# Side-chain swaps in a minibinder against a PqqD family protein

The target is the HPr-rel-A system PqqD family protein from Rhodoferax koreense.

Target sequence: MSLWSRAGSGEHVYREWPDEDHAVVYDAASGSTHLVELLGMEVLQLLESSPRTPAEIAEVLAARFDEQDGPAIVEYIKTTLLQLQDAGLVVSKSL

Starting binder sequence: MKEKRQAKFTYQGKTFTIEVPKDATDEDYREALREAIEEDPDVEIPEKTIEFAAAFMKEQNEKYQ

In silico complex, binder last:
Amino acid sequence: MSLWSRAGSGEHVYREWPDEDHAVVYDAASGSTHLVELLGMEVLQLLESSPRTPAEIAEVLAARFDEQDGPAIVEYIKTTLLQLQDAGLVVSKSL
Amino acid sequence: MKEKRQAKFTYQGKTFTIEVPKDATDEDYREALREAIEEDPDVEIPEKTIEFAAAFMKEQNEKYQ
């Protein structure tokens, strides 16, 4: 079980576009622009308010996953979190 | 003598670094990003997405760098 949170306290600028499958995040501390899927953007926005486990994130976002089972949704969220971690946007700790 | 800046772009765990003049235009950012992405055959990003991302990169780089 892992608890995930936003990395650092530097300013992040988010941008979405209507009818697009991706969004962008700028991290002022690193000077990097990250292209993320819309799910990744929603995950980042949830973590702005508080740390969460993958199961908690999946529960909040369940409406996006019509007809998928719970374990599959959690695994997809974990994959998304790993991509965000690779980009330096989130961190985790074991509980 | 033109000064240049580096801009970093990430997608799917990959990082692309581009160099553009400090007075680079929207088209300069798009071309540089497109060229960097084309060097990696495993990455495909629609041109419209490149346009949006490049414009955003320019806006933020001018504001924060």
């Amino acid at each position: 079980m892992s608890l995930w949170s936003r990395a650092g306290s530097g300013e992040h600028v988010y941008r979405e576009w209507p009818d697009e499958d991706h969004a962008v995040v700028y991290d002022a501390a690193s000077g990097s622009t990250h292209l993320v899927e819309l799910l990744g953007m929603e995950v980042l926005q949830l973590l702005e308010s508080s740390p969460r486990t993958p199961a908690e994130i999946a529960e909040v976002l369940a409406a996006r996953f019509d007809e998928q089972d719970g374990p599959a949704i959690v695994e997809y969220i974990k994959t998304t979190l790993l991509q965000l971690q690779d980009a330096g946007l989130v961190v985790s700790k074991s509980l | 003598m033109k000064e240049k800046r580096q801009a970093k772009f990430t997608y799917q765990g990959k990082t692309f670094t581009i160099e553009v003049p400090k007075d680079a235009t929207d088209e300069d950012y798009r071309e540089a990003l497109r060229e960097a992405i084309e060097e990696d055959p495993d990455v495909e990003i629609p041109e419209k997405t490149i346009e949006f991302a490049a414009a955003f990169m320019k806006e933020q780089n001018e504001k924060y760098q």

All structures and binding effects here are computed predictions, and none comes from an experiment.

## E59I and Q65M

With the binder swaps E59I and Q65M, predicted affinity is lower than for the starting design. That design remains the parent, the best so far and the base for each new mutant. E59, on the binder's second helix, forms a salt bridge with target R15 that uncharged isoleucine cannot keep. Binder position 65 only grazes the target before and after, so the lost charge pair is the likelier cause.

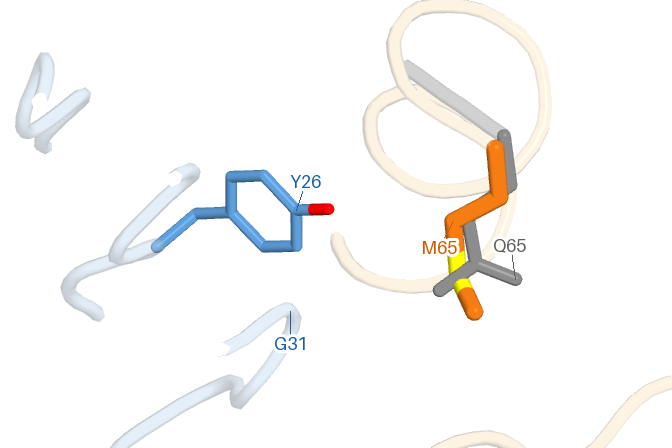
Q65M near target Y26 and G31, with the old side chain gray, the new one orange and target residues blue. The close-ups each come from a single predicted structure, whose polar contacts are dashed; some don't hold up in repeat predictions, and the text doesn't count them.

## F56L, M57L and Q60V

Together, F56L, M57L and Q60V are expected to reduce affinity sharply. In the parent's second helix, F56 lies across target V13, R15, V24, V25, Y26 and T33, while M57 meets target T33 and Q60 meets target V13 and Y26. The mutant cannot be placed reliably on the target, so its contacts are unknown. Shortening these neighboring side chains together may leave the largely nonpolar patch poorly covered.

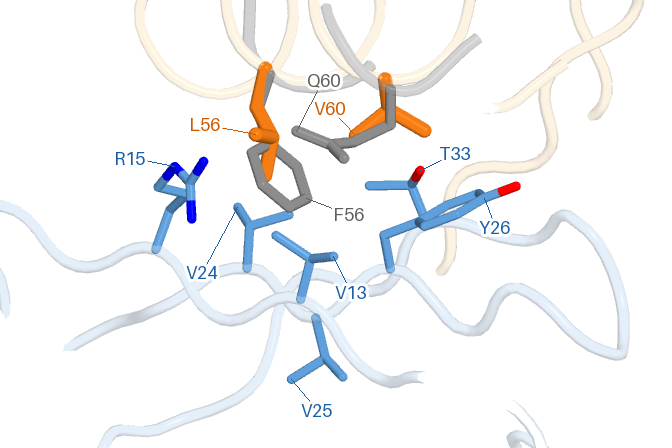
F56L and Q60V beside target V13, R15, V24, V25, Y26 and T33.

## F9R, E59W and N61L

Predicted affinity is far lower for the mutant carrying F9R, E59W and N61L, and its binding position is uncertain. F9, on the binder's first strand, normally rests against target T33 and L35, where a charged arginine would probably fit poorly. E59W also removes the partner of target R15, whereas binder N61 has little contact to lose.

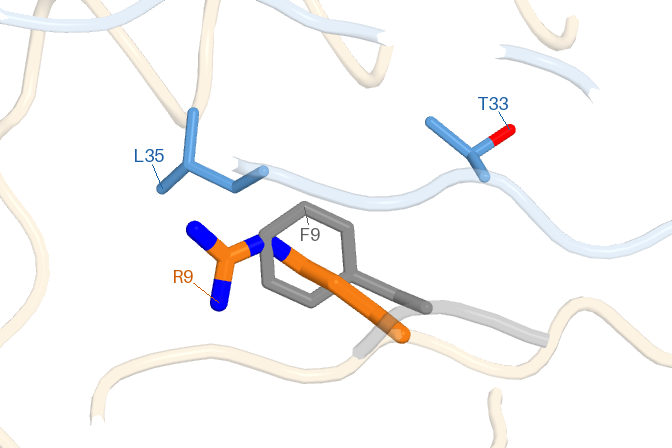
F9R, with the mutant laid onto the parent's pose, beside target T33 and L35.

## Y11K and F56W

Pairing Y11K with F56W is expected to reduce affinity greatly, and no dependable complex emerges. In the parent, Y11 hydrogen-bonds to target H22 and leans on target L35. Lysine gives up that ring and hydroxyl, while tryptophan may be too bulky for the site that binder F56 occupies. Either swap could be responsible.

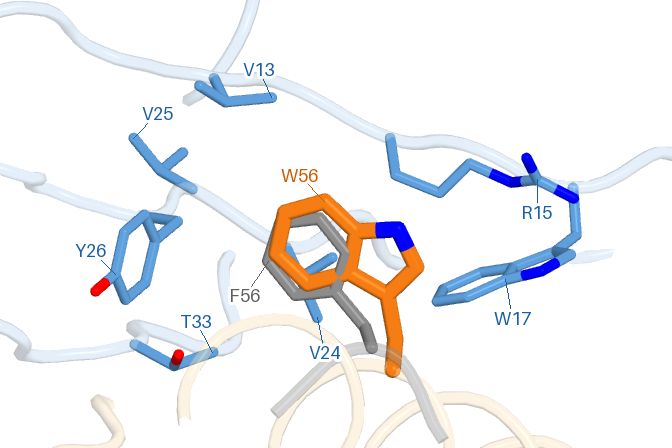
F56W among target V13, R15, W17, V24, V25, Y26 and T33.

## Q6I, E35M and I45S

The Q6I, E35M and I45S mutant has much lower predicted affinity. Binder positions 6 and 35 make no lasting target contact in either form, but loop residue I45 touches target L35, and the small, polar serine does not. Binder Y11 also loses its hydrogen bond to target H22. New contacts from binder F52 to target R15 and V24 apparently cannot compensate.

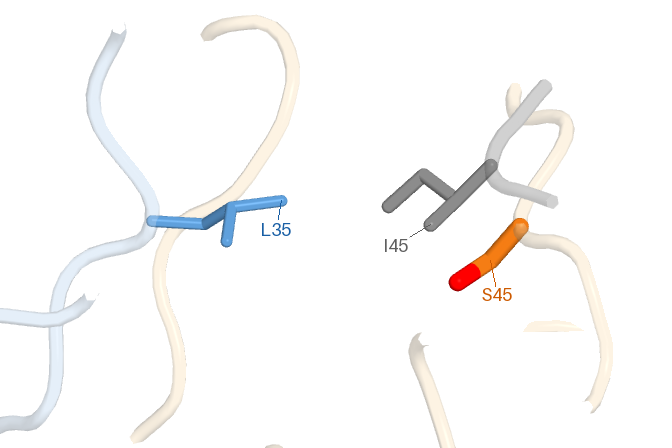
I45S next to target L35.

## I37K and F56M

Swapping in I37K and F56M leaves predicted affinity far lower, with no trustworthy bound arrangement. Flexible methionine may cover the surface around target V24 and Y26 less well than a flat ring. Binder I37, on the first helix, has no steady target contact, though a charge there could disturb the binder's own fold.

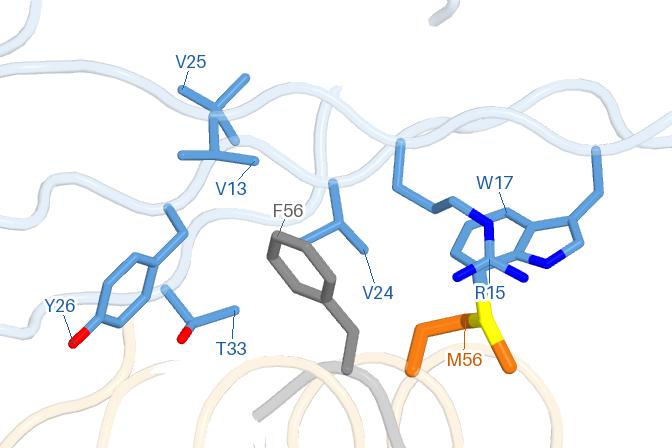
F56M with target V13, R15, W17, V24, V25, Y26 and T33.

## F9L, F56L and Y64F

A large reduction in affinity is expected from F9L, F56L and Y64F. Binder L9 keeps target T33 but loses L35, and binder L56 no longer reaches target V13, V25 or T33. Without its hydroxyl, binder residue 64 drops the hydrogen bond to target E11 and touches only Y26. Every swap thins the interface, so the cost may be shared.

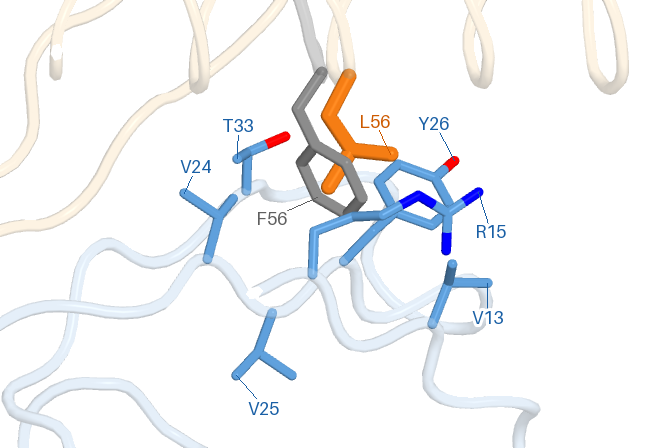
F56L against target V13, R15, V24, V25, Y26 and T33.

## T10E, T49V and E59N

Predicted affinity is much lower with T10E, T49V and E59N. The parent's T10 pairs its backbone with target T33 and L35, as neighboring strands do in a sheet, and also hydrogen-bonds to target H34. Binder T49 contacts target L35, and E59 supplies the charge facing target R15. Losing that charge is a plausible cost, but the mutant's placement is too uncertain to separate the swaps.

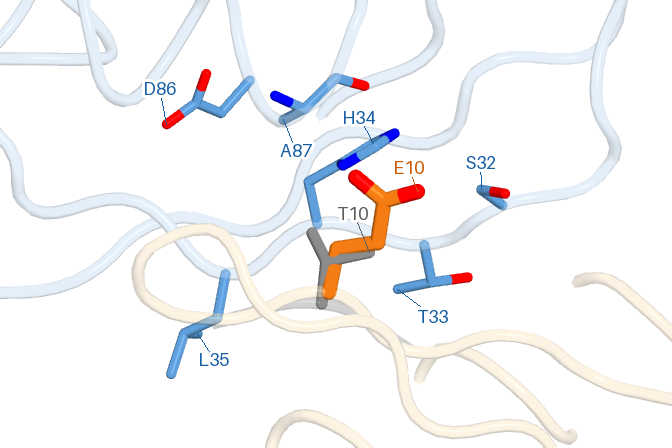
T10E near target S32, T33, H34, L35, D86 and A87.

## F52L, A53R and Q60F

The combination of F52L, A53R and Q60F is expected to reduce affinity severely, and it yields no reliable bound model. In the parent, F52 lies against target W17 and E20, and little A53 just brushes target W17 and V24. A long, charged arginine may not fit there. A rigid ring at binder position 60 could also crowd target V13 and Y26.

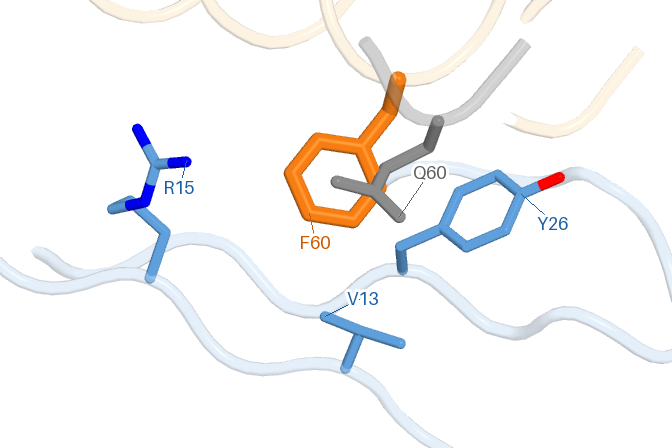
Q60F beside target V13, R15 and Y26.

## Y11R, F52L and Q65N

For Y11R, F52L and Q65N, predicted affinity is lower. Binder R11 still reaches target L35 but lacks tyrosine's hydrogen bond to H22, and binder F9 slips away from target T33. Binder L52 preserves the contacts with target W17 and E20, while N65 gives up only a glancing touch. This points toward the binder's strand as the source of the loss.

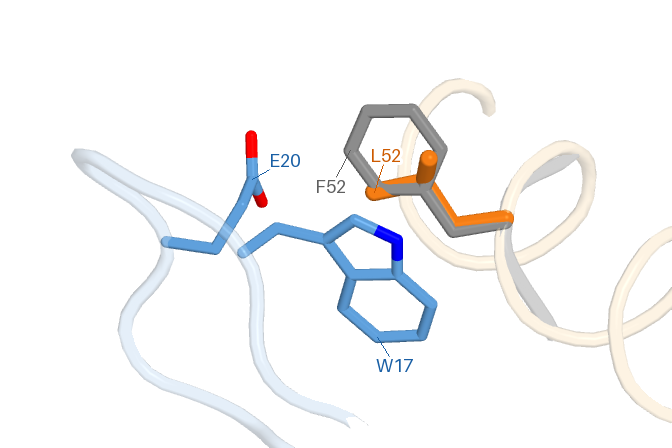
F52L facing target W17 and E20.

## T10N and Q60M

T10N and Q60M are expected to enhance affinity, and this mutant becomes the parent. Binder N10 keeps the backbone pairing with target T33 and L35 and still touches H34, though without the hydrogen bond. Binder F9 loses contact with target T33.

Binder M60 meets target V13 and Y26, just as glutamine does, so the contacts alone do not explain the gain. One possibility is that methionine offers similar reach with a nonpolar tip better suited to these neighbors.

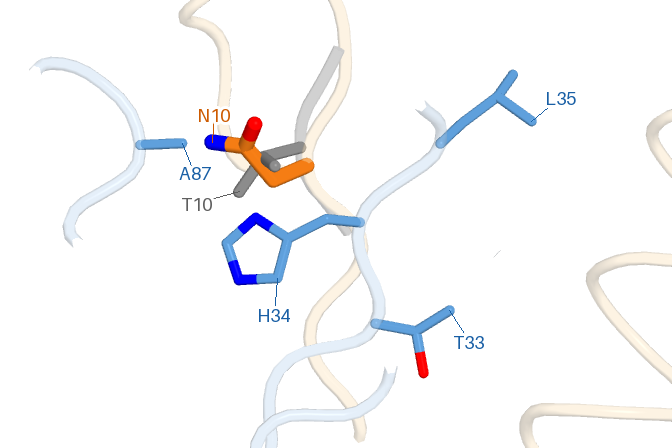
T10N alongside target T33, H34, L35 and A87.

## F9I and A53H

Adding F9I and A53H to the new parent makes predicted affinity far lower. Binder I9 retains target L35, while H53 now presses against target V24, T33, H34 and L35 and hydrogen-bonds to T33. However, binder N10 loses its backbone bond to target T33 and its contact with H34, and binder K8 shifts from target S32 to H34. Histidine seems to wedge into the strand pairing, so its new contacts may cost more than they return.

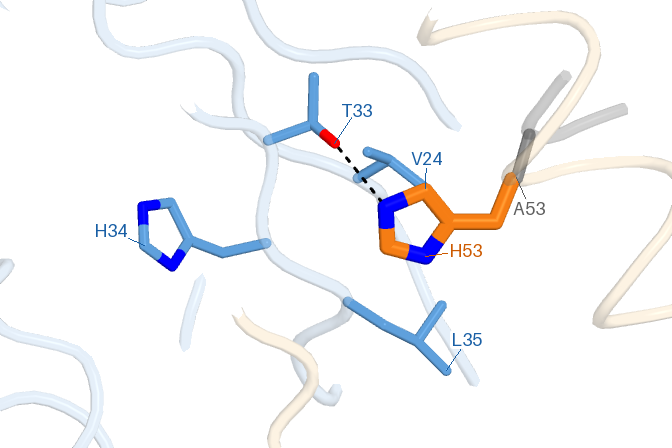
A53H among target V24, T33, H34 and L35.

## F56R, M60L and Y64F

Much lower predicted affinity follows F56R, M60L and Y64F. Binder R56 touches only target W17 and V24, L60 loses target V13, and F64 cannot hydrogen-bond to target E11. Binder I45 and T49 also leave target L35, while binder K8, N10 and F52 pick up contacts. The interface appears to shift, perhaps because a positive side chain is unwelcome on a nonpolar patch beside target R15.

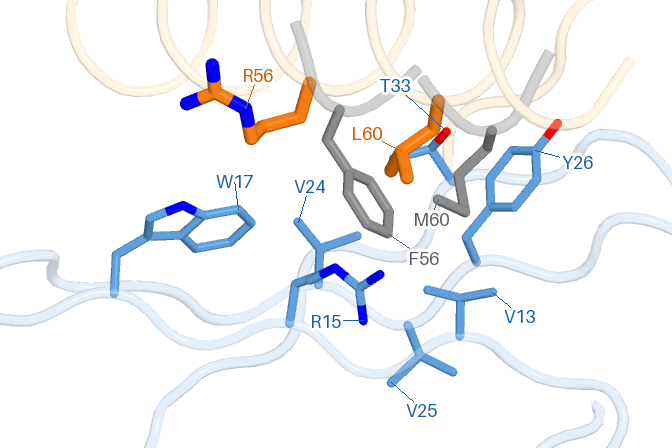
F56R and M60L near target V13, R15, W17, V24, V25, Y26 and T33.

## Y11W and M57V

The Y11W and M57V mutant is expected to have greatly reduced affinity. Binder W11 keeps target L35 and adds contact with H22, and binder V57 still meets target T33, so the contacts offer no clear explanation. Tryptophan's bulk or valine's weak preference for helices might contribute.

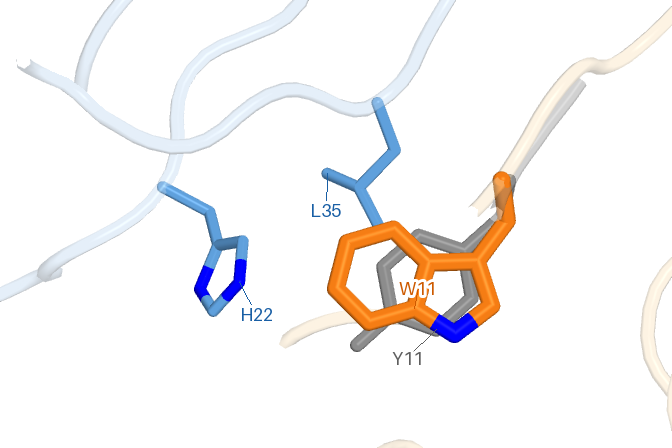
Y11W beside target H22 and L35.

## I45L and Y64G

Predicted affinity is lower after I45L and Y64G. Binder L45 maintains the contact with target L35. Glycine at binder position 64, however, gives up the hydrogen bond to target E11 and the packing against E11, V13, Y26 and A28. That loss is the more apparent cause, and glycine may also loosen the end of the helix.

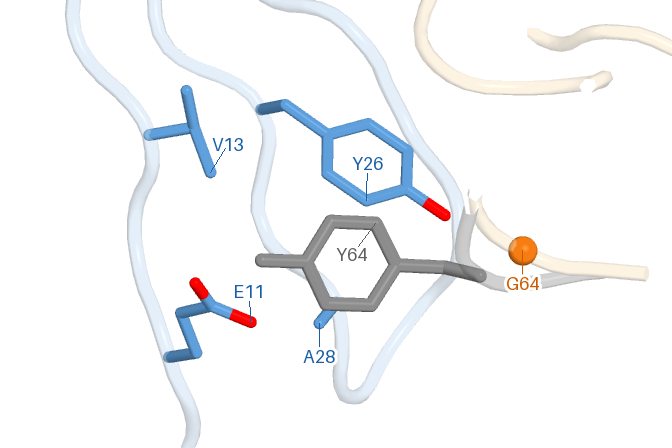
Y64G with target E11, V13, Y26 and A28.

## I45M and E59R

I45M with E59R is expected to reduce affinity substantially. Binder M45 only skims target L35, and R59 replaces the salt bridge to target R15 with a like charge that may repel it. Binder T49 moves from target L35 to W17, and binder F52 loses target E20. Regaining the contact from binder F9 to target T33 and a hydrogen bond from N10 to target H34 seems insufficient to offset this.

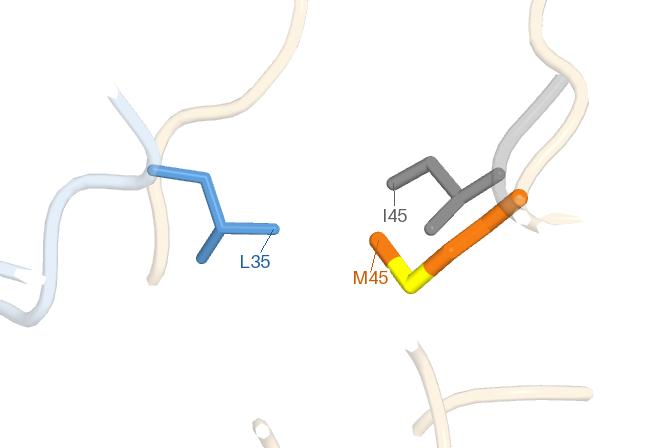
I45M next to target L35.

## N10E, K48R and F52L

With N10E, K48R and F52L, predicted affinity is higher, and these swaps pass into the parent. Binder E10 preserves the backbone pairing and adds packing and a hydrogen bond with target S32. Where the previous parent's K48 only grazes target E20, R48 lies against it and forms a salt bridge. Binder L52 keeps target W17 and E20, and binder K8 gains a hydrogen bond to the backbone of target S30.

The added polar contacts plausibly drive the gain, although no swap is tested alone. Both E10 and L52 appear earlier in mutants with lower predicted affinity, a reminder that a combined result is not a verdict on each swap.

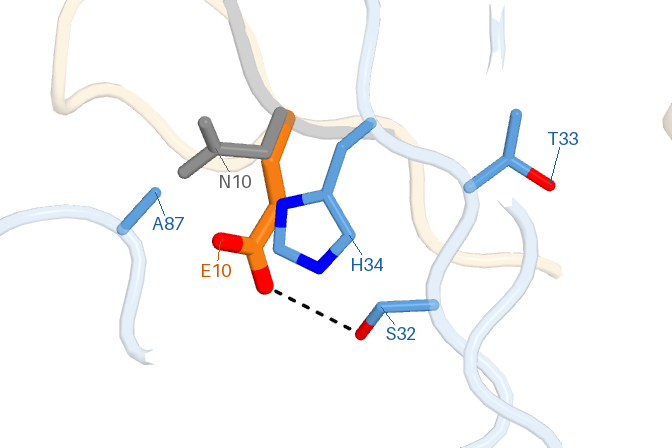
N10E beside target S32, T33, H34 and A87.

## E10D and F56Y

Relative to this parent, E10D and F56Y are expected to reduce affinity. The shorter binder D10 keeps its hydrogen bonds but no longer nestles against target S32. Binder Y56 trades packing against target V13 for a hydrogen bond to its backbone. That bond may not repay the lost packing and the cost of taking a hydroxyl out of water.

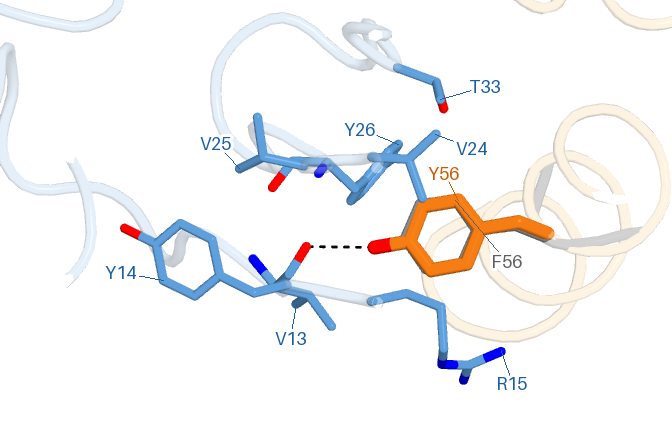
F56Y among target V13, Y14, R15, V24, V25, Y26 and T33.

## T10E, K48R, F52L and Q60M together

The best design overall differs from the start by T10E (by way of N10), K48R, F52L and Q60M. Its predicted affinity is higher than the starting design's, and its interface is modelled with confidence.

Final binder sequence: MKEKRQAKFEYQGKTFTIEVPKDATDEDYREALREAIEEDPDVEIPERTIELAAAFMKEMNEKYQ

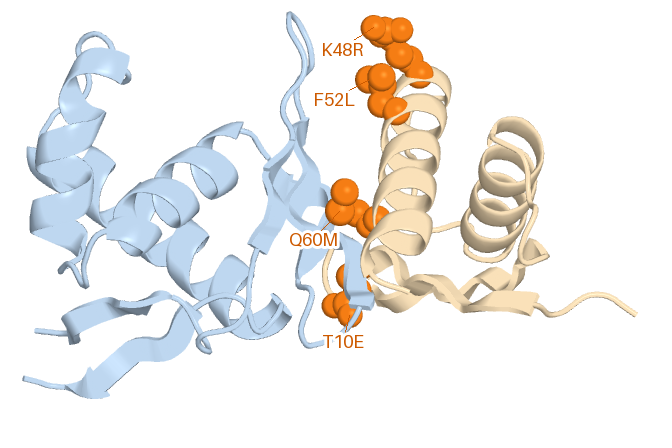
The whole final complex, with the target pale blue, the binder pale orange and side chains that differ from the start as orange spheres.

## What this target wants from a binder

The predictions favor a binder strand whose backbone pairs with target T33 and L35 through positions 8 and 10. In the best design, the side chains of K8 and E10 reinforce this around target S30, S32 and H34. Binder F9, Y11, I45 and T49 surround target L35 with mostly nonpolar surface, and Y11 also hydrogen-bonds to target H22.

On the second helix, they favor phenylalanine at 56 over the patch around target V13, V24 and Y26. Every mutant replacing it has lower predicted affinity, although each carries other swaps too. Methionines suit binder positions 57 and 60, leucine suffices at 52, and tyrosine at 64 supplies both a ring and a hydroxyl for target E11. Complementary charges complete the interface, with binder R48 facing target E20 and binder E59 facing target R15.

The predictions argue against bulky residues at binder position 53, positive charges at 9, 11 or 56, losing the acid at 59, and stripping back the side chains at 45 or 64. They favor adding contacts in ways that leave the strand pairing and the central nonpolar packing intact.